The target is a bacterial type II toxin-antitoxin system toxin of the PemK/MazF family.

Target sequence: MYNEIFWAYVNFTNRSDGKRRPVLVIRQTETNYVVYRITTKYDNKSDWIKNKYLKISDWKQAGLQRLYWIDTIRPYNLPIVSTSLNYIGRLSDHDLHELMLIITKQS

Starting nanobody, numbered sequentially rather than by an antibody scheme: EVQLVESGGGLVQPGRSLTLSCAASGSISNSDYMGWYRQAPGKQRELVAAIVRSSTYYADSVKGRFTISRDNAKNSIYLQMNSLRPEDTALYYCARASSSDLLQIYWGQGTQVTVSS

Modelled complex:
């Protein structure tokens, strides 16, 4: 599961379908998936924000249909009980090395 | 808790070689992300070399001179450092992130490498 990419659906009991988004699962707790958000929204971000986004260079190998970025500014908790995950793929080892460069930088 | 212990640092002259070792207190697997980081005084810690499965990463400043390797039977990773330069002087840390939690990074205490005439 970890370093794997999923479509995430946050289900609401009184709604038909939740909005889906691609996420990178980096940890699972007893009650939450811990994820980074994956987005196409990069070009209009500040330089500081762009420095925290990782381009998924091997997006085809990862199972994505276009270029995306990983938003590493902070992880998000998605409740397991209300979140459905549909598998997309896995980061290449190259992109995993680049991810680890970002998340291990000293702040 | 996983512990990492580095060894093999020292004072060497430029152009010489050192081998760093990092022993883990528990078993390691090919799916673990393991690497060597270094920090010189007044500088940020930087990733020097890393290994996951059969894939390796090297910082541009060490490519061709440093080689990372893993021996799961010995629960260890190694850094062979050849053609050492004064700018390689730093405290070298071993690091491990398991495939089950990329945010939980275990760090060793560090081993000092000093390259000077």
């Amino acid at each position: 599961m970890y370093n794997e990419i999923f479509w995430a659906y946050v289900n609401f009991t009184n709604r038909s379908d939740g909005k889906r988004r691609p996420v990178l699962v980096i940890r699972q707790t007893e009650t939450n998936y811990v994820v980074y958000r994956i987005t196409t929204k990069y070009d209009n971000k500040s330089d500081w924000i762009k420095n925290k986004y990782l381009k998924i260079s091997d997006w085809k190998q990862a199972g994505l249909q276009r270029l995306y970025w990983i938003d590493t500014i902070r992880p998000y908790n998605l409740p397991i009980v209300s979140t459905s995950l549909n598998y997309i793929g896995r980061l290449s080892d190259h992109d995993l090395h680049e991810l680890m460069l970002i998340i291990t930088k000293q702040s | 808790e996983v512990q990492l212990v580095e060894s093999g640092g020292g004072l060497v002259q430029p152009g010489r070689s050192l081998t760093l070792s990092c022993a883990a207190s528990g078993s390691i697997s090919n799916s673990d992300y393991m690497g060597w980081y270094r920090q010189a005084p007044g500088k940020q810690r930087e990733l020097v070399a890393a290994i996951v499965r059969s894939s390796t990463y090297y910082a541009d400043s060490v490519k061709g001179r440093f080689t990372i390797s893993r021996d799961n039977a010995k629960n260890s990773i190694y850094l062979q450092m050849n053609s050492l330069r004064p700018e390689d002087t730093a405290l070298y840390y071993c690091a491990r992130a398991s495939s089950s939690d990329l945010l939980q990074i275990y760090w060793g205490q560090g081993t000092q490498v000093t390259v000077s005439s």

Every structure and outcome here is a computed prediction, not a laboratory measurement.

In the binder, S55 of CDR2 touches target D93 and hydrogen-bonds to H97, while L103 of CDR3 rests on target I26 and P75. Is S55L+L103P a gain or a loss for binding, in your view?

A predicted loss, so the starting design remains the parent sequence. The binder shifts, bringing L55 against target I26, L99 and M100. P103 makes no lasting contact, and the binder's Y33 and V52 both leave target L96. The missing hydroxyl or the proline's backbone constraint could be responsible, but this design cannot separate them.

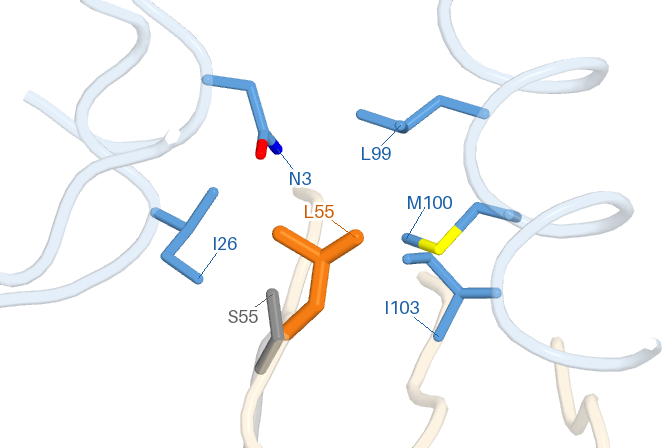
S55L near target I26, L99 and M100, with the old binder laid onto the new pose; the old side chain is gray, the new one orange and the target's residues blue. Each close-up shows one of several predicted models, with close polar atoms joined by dashes; the text goes by what most predictions agree on, which may be fewer bonds.

The binder's Y33, in CDR1, lies against target L96, H97 and M100 and hydrogen-bonds to H97. Does Y33I hurt binding?

Yes, predicted binding falls sharply. I33 keeps target L96 and M100 but loses H97, as does the binder's S55, and binder Y57 leaves target L101. In this setting, the tyrosine may help seat CDR2 on the target helix.

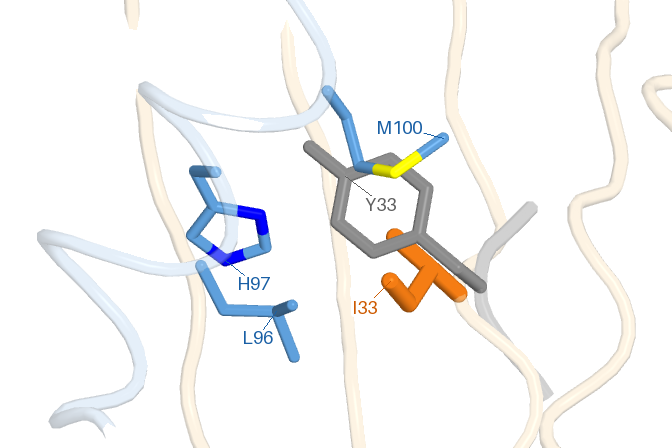
Y33I beside target L96, H97 and M100.

Y33E puts an acid in place of that same ring on target L96, H97 and M100. Should we worry about binding?

Yes, it is predicted to worsen. E33 still hydrogen-bonds to target H97 and touches M100, but loses L96. A carboxylate can partner histidine, yet it is probably a poor cover for the nonpolar surface next door.

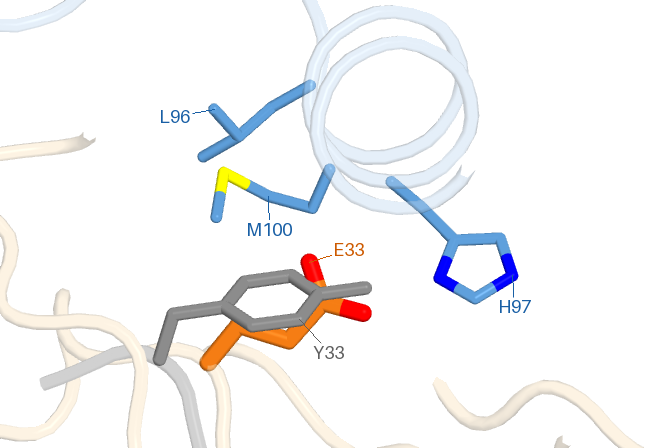
Y33E beside target L96, H97 and M100.

The binder's S98, in CDR3, has no consistent contact with the target. Would you call S98E a gain or a loss?

A predicted gain, and S98E joins the parent sequence. E98 has no consistent contact either. Elsewhere, binder S55 switches its hydrogen bond from target H97 to D93, and binder Y57 bonds to the backbone of D93. The effect may be indirect, since contacts at position 98 do not explain it.

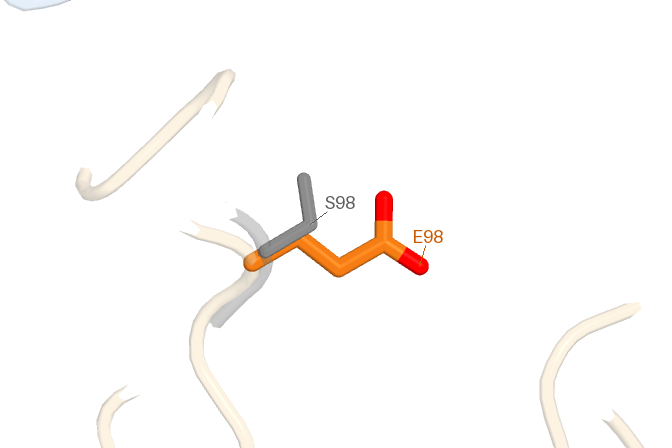
S98E, with no target residue near enough to draw.

In this parent sequence, L102 of CDR3 touches target N3 and M100. Does L102I harm binding?

Yes, modelled binding weakens, and leucine stays. I102 meets target Y2, I26 and M100, while binder Y57 loses its hydrogen bonds to the backbone of target D93 and H94. Moving the side chain's branch point may nudge the binder at CDR2's expense.

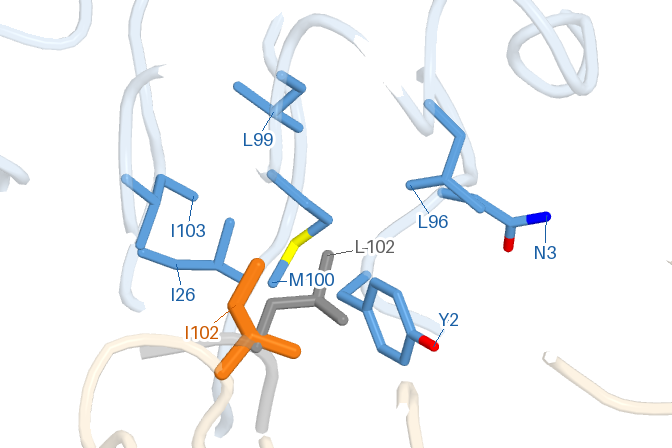
L102I among target Y2, N3, I26 and M100.

The binder's D101, in CDR3, lies against target R27 and forms a salt bridge with it. Is D101Y cause for concern?

Yes, binding is expected to suffer. Y101 still touches and hydrogen-bonds to target R27, while binder L102 loses target M100. A neutral hydroxyl is likely a weaker partner for arginine than a negative charge is.

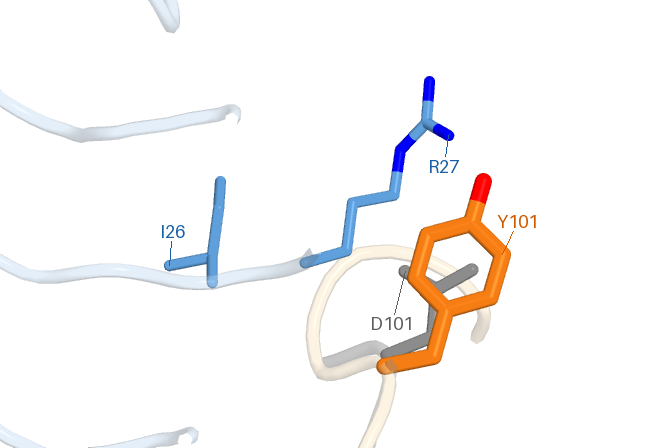
D101Y next to target I26 and R27.

The binder's Y57, in CDR2, touches target D93, H94 and H97 and hydrogen-bonds to the backbone of the first two. Is Y57M a gain or a loss, would you say?

A gain in predicted binding, and Y57M is carried forward with S98E. M57 gives up those bonds and settles on target H97 and L101. Binder Y33 and V52 regain target L96, and the backbone of binder S55 bonds to target H97. The flexible, nonpolar methionine may let CDR2 fit the helix better.

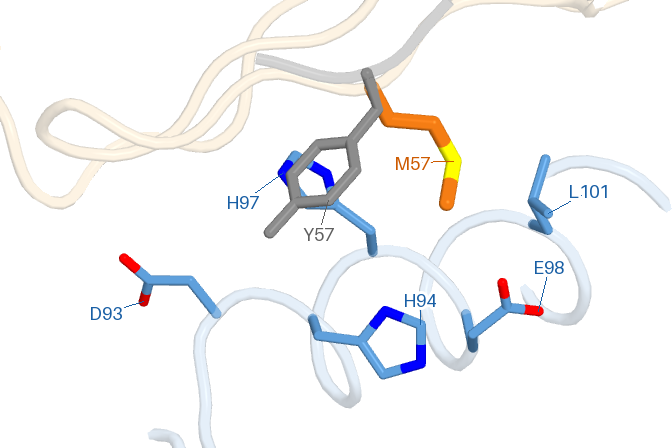
Y57M along target D93, H94, H97 and L101.

Binder Y33 now touches target L96, H97 and M100 and still hydrogen-bonds to H97, while binder L102 touches only target M100. Does Y33I+L102I hurt binding?

No, it is predicted to help, and both changes enter the parent sequence. I33 covers target L96 and M100, and I102 nestles among target I26, L99, M100 and I103, a nonpolar patch suited to isoleucine. Binder S99 also gains a backbone hydrogen bond to target N3. Each change lost ground alone, but with Y57 still present, so they may depend on each other, on M57, or on both.

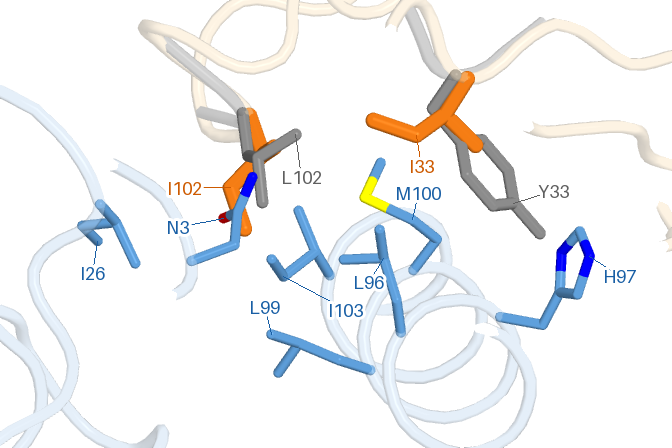
Y33I+L102I against target I26, L96, L99, M100 and I103.

Binder S55 touches target D93 and hydrogen-bonds to H97 through both backbone and side chain. Should S55N worry us?

No, predicted binding is about the same, and the parent sequence keeps serine. N55 makes the same contacts, suggesting that either small polar side chain can serve here.

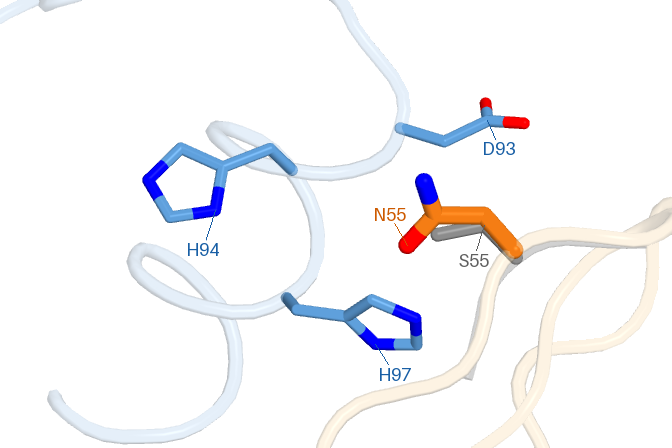
S55N near target D93, H94 and H97.

The binder's A97, at the start of CDR3, only grazes target M100. Do you expect a gain or a loss from A97I?

A large predicted loss. I97 does press against target M100, but binder I105 loses that residue and binder V52 loses target L96. The added bulk probably displaces packing that already works.

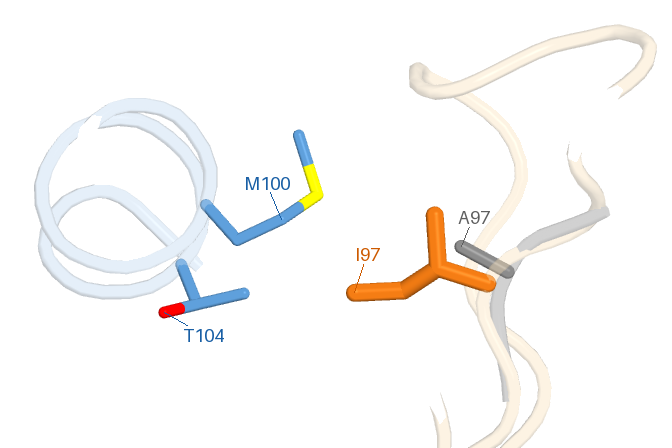
A97I facing target M100 and T104.

Binder D101 still forms its salt bridge with target R27 in the current parent sequence. Does D101Y hurt binding in this setting?

Yes, the prediction is far worse. The binder can no longer be placed reliably, so there are no new contacts to read. Two losses in different backgrounds suggest that the charge pair matters.

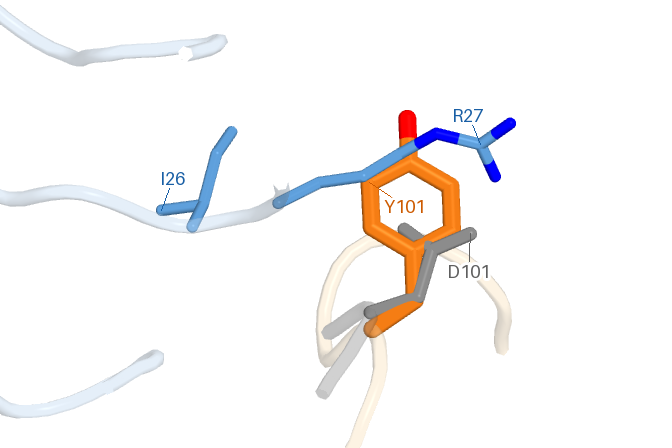
D101Y with target I26 and R27.

In CDR3, the backbone of S99 hydrogen-bonds to target N3, and L103 rests on target I26 and I103. Should we be uneasy about S99M+L103H?

Yes, binding is predicted to worsen greatly. M99 keeps the backbone bond and reaches target L96, while H103 keeps the leucine's partners and adds a hydrogen bond to target Y36. Binder I102, however, loses target I26. The new contacts may come at the cost of a snug nonpolar fit, though neither change can be blamed alone.

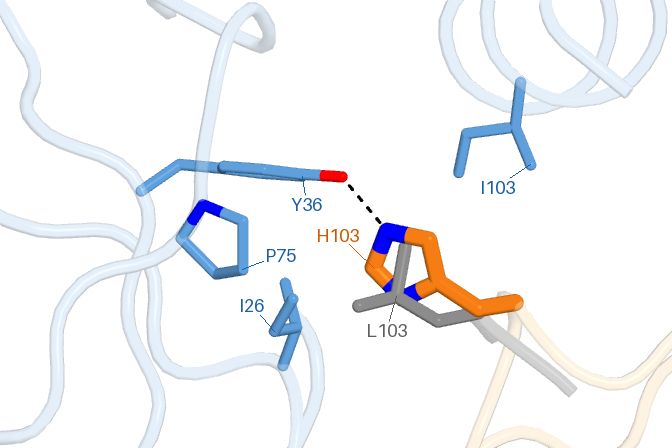
L103H among target I26, Y36, P75 and I103.

A97F puts an aromatic ring where the binder's alanine just brushes target M100. Is that a gain or a loss?

A heavy loss in computed binding. F97 contacts target M100, but binder M57 leaves target L101 and binder S99 loses its bond to target N3. As with isoleucine, there seems to be too little room for a large side chain.

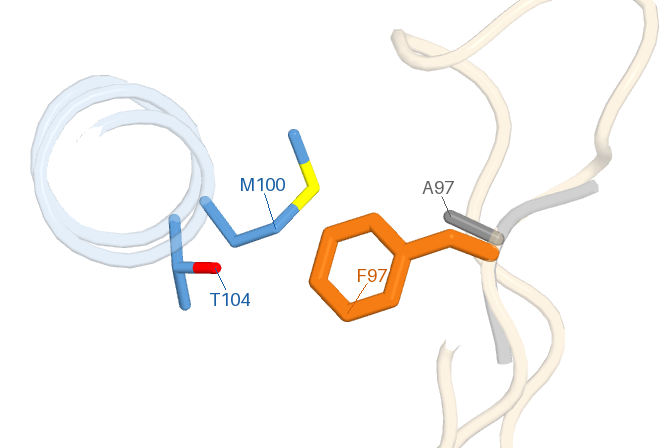
A97F facing target M100 and T104.

Binder I33 sits on target L96 and M100. Does I33M weaken binding?

Yes, by a wide margin in the prediction. M33 keeps both partners and adds target Y2, so the contacts do not explain the drop. Perhaps the stiffer, more compact isoleucine fits this arrangement better.

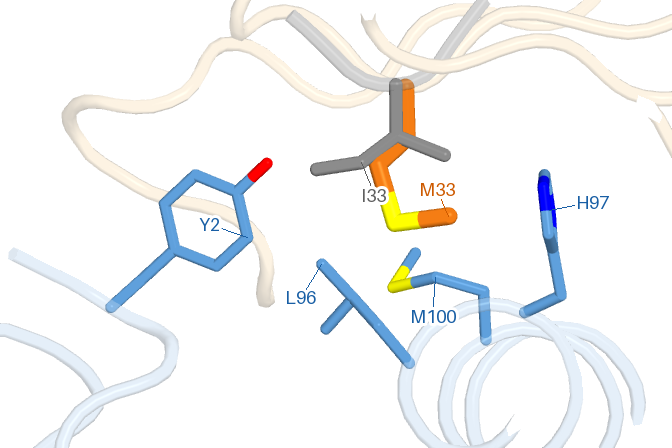
I33M beside target Y2, L96 and M100.

Binder I102 is tucked among target I26, L99, M100 and I103. Is I102F anything to worry about?

Yes, expected binding is much poorer. F102 touches target N3, L96 and M100, abandoning I26, L99 and I103. The ring apparently cannot sit where isoleucine does, so being nonpolar seems not to be enough.

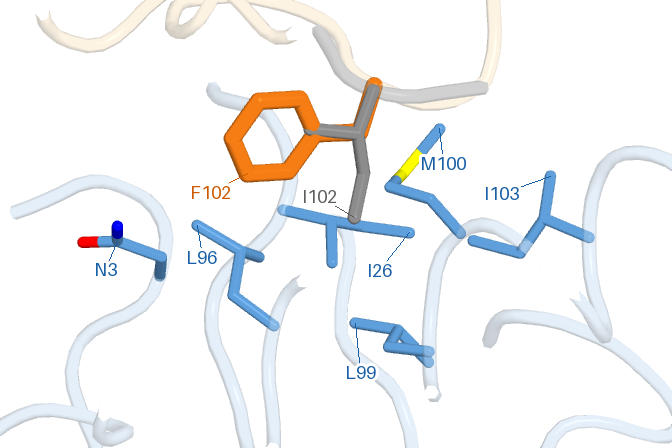
I102F among target N3, I26, L96, L99, M100 and I103.

The binder's V52, in CDR2, touches target D93, L96 and H97. Is V52I a gain or a loss, in your view?

Seemingly neither: predicted binding hardly moves, and valine stays. I52 keeps target L96 and H97 and loses D93, while binder L103 picks up target R27. The site appears to tolerate an extra carbon without profiting from it.

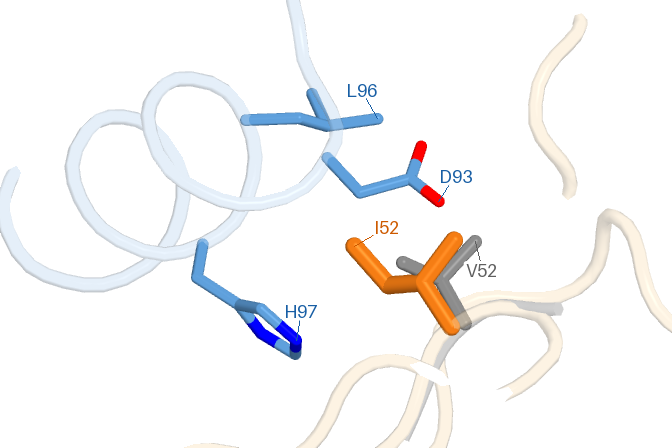
V52I near target D93, L96 and H97.

The binder's R53, in CDR2, forms a salt bridge with target D93 but also lies near the positive charge of target R90. Does R53W hurt binding?

Yes, the predicted loss is severe, and no dependable pose emerges. Any relief from repulsion is probably outweighed by losing the salt bridge, by the bulk of tryptophan, or by both.

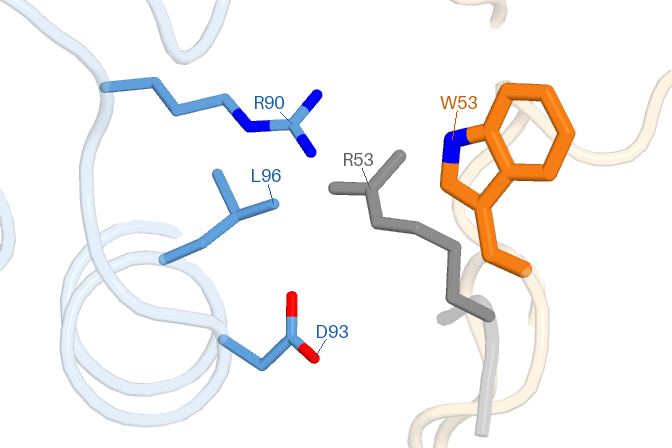
R53W near target R90, D93 and L96.

Binder S55 still lies on target D93 and hydrogen-bonds to H97. Should S55I give us pause?

Yes, modelled binding is far worse, and the binder's placement becomes uncertain. Unlike serine and asparagine, isoleucine has no side-chain group to bond with histidine, and its branched, nonpolar shape likely suits this polar spot poorly.

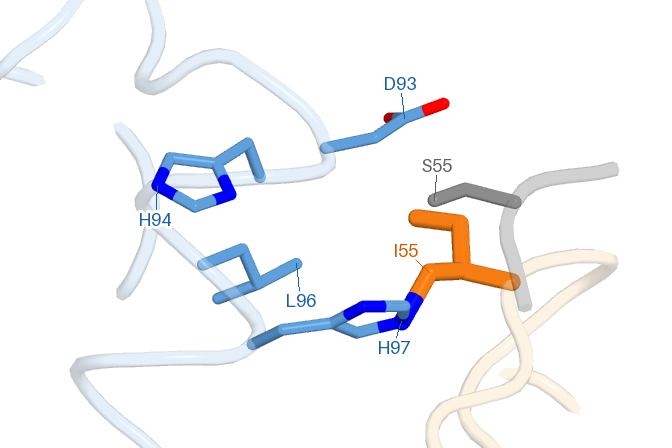
S55I near target D93, H94, L96 and H97.

I102N puts an amide where the binder's isoleucine meets target I26, L99, M100 and I103. Would you guess a gain or a loss?

A large predicted loss, with no trustworthy pose. Burying an amide without hydrogen-bond partners is costly, which is the likely difficulty on this nonpolar patch.

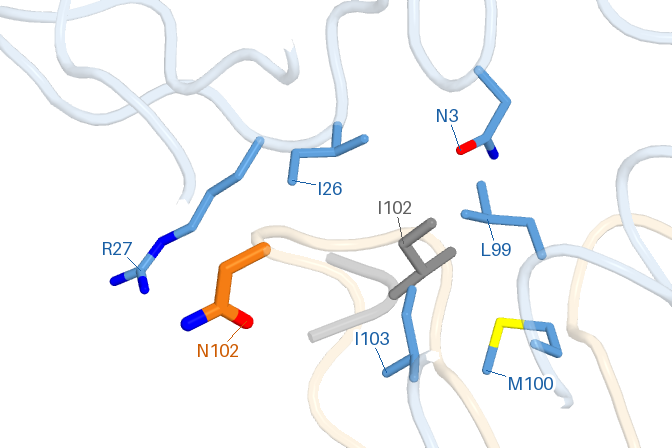
I102N laid onto the parent sequence's pose, among target I26, L99, M100 and I103.

The best design overall carries Y33I+Y57M+S98E+L102I. It is predicted to bind far better than the starting nanobody, and its interface is modelled with confidence.

Final sequence: EVQLVESGGGLVQPGRSLTLSCAASGSISNSDIMGWYRQAPGKQRELVAAIVRSSTMYADSVKGRFTISRDNAKNSIYLQMNSLRPEDTALYYCARAESSDILQIYWGQGTQVTVSS

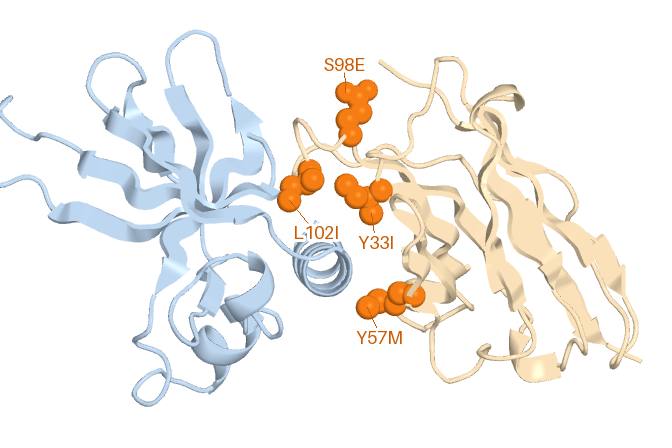
The final complex, with the target pale blue, the binder pale orange and the side chains that differ from the start as orange spheres.

The predictions favor a binder that covers the target helix around L96 to T104, and neighboring I26, with closely fitting nonpolar side chains. On the binder, that means isoleucine at 33 and 102 together, alongside methionine at 57, valine or isoleucine at 52, and leucine at 103. Binder I105 and framework Y37 and L47 extend this surface, though they go untested.

Around that core, the predictions favor matched polar partners: binder D101 for target R27, binder R53 for target D93, and serine or asparagine at binder position 55 for target H97. Glutamate at binder position 98 is also favored, without an evident contact. They argue against bulk at binder position 97, methionine at 33, a ring or an amide at 102, a branched nonpolar side chain at 55, and trading either salt bridge for an aromatic residue.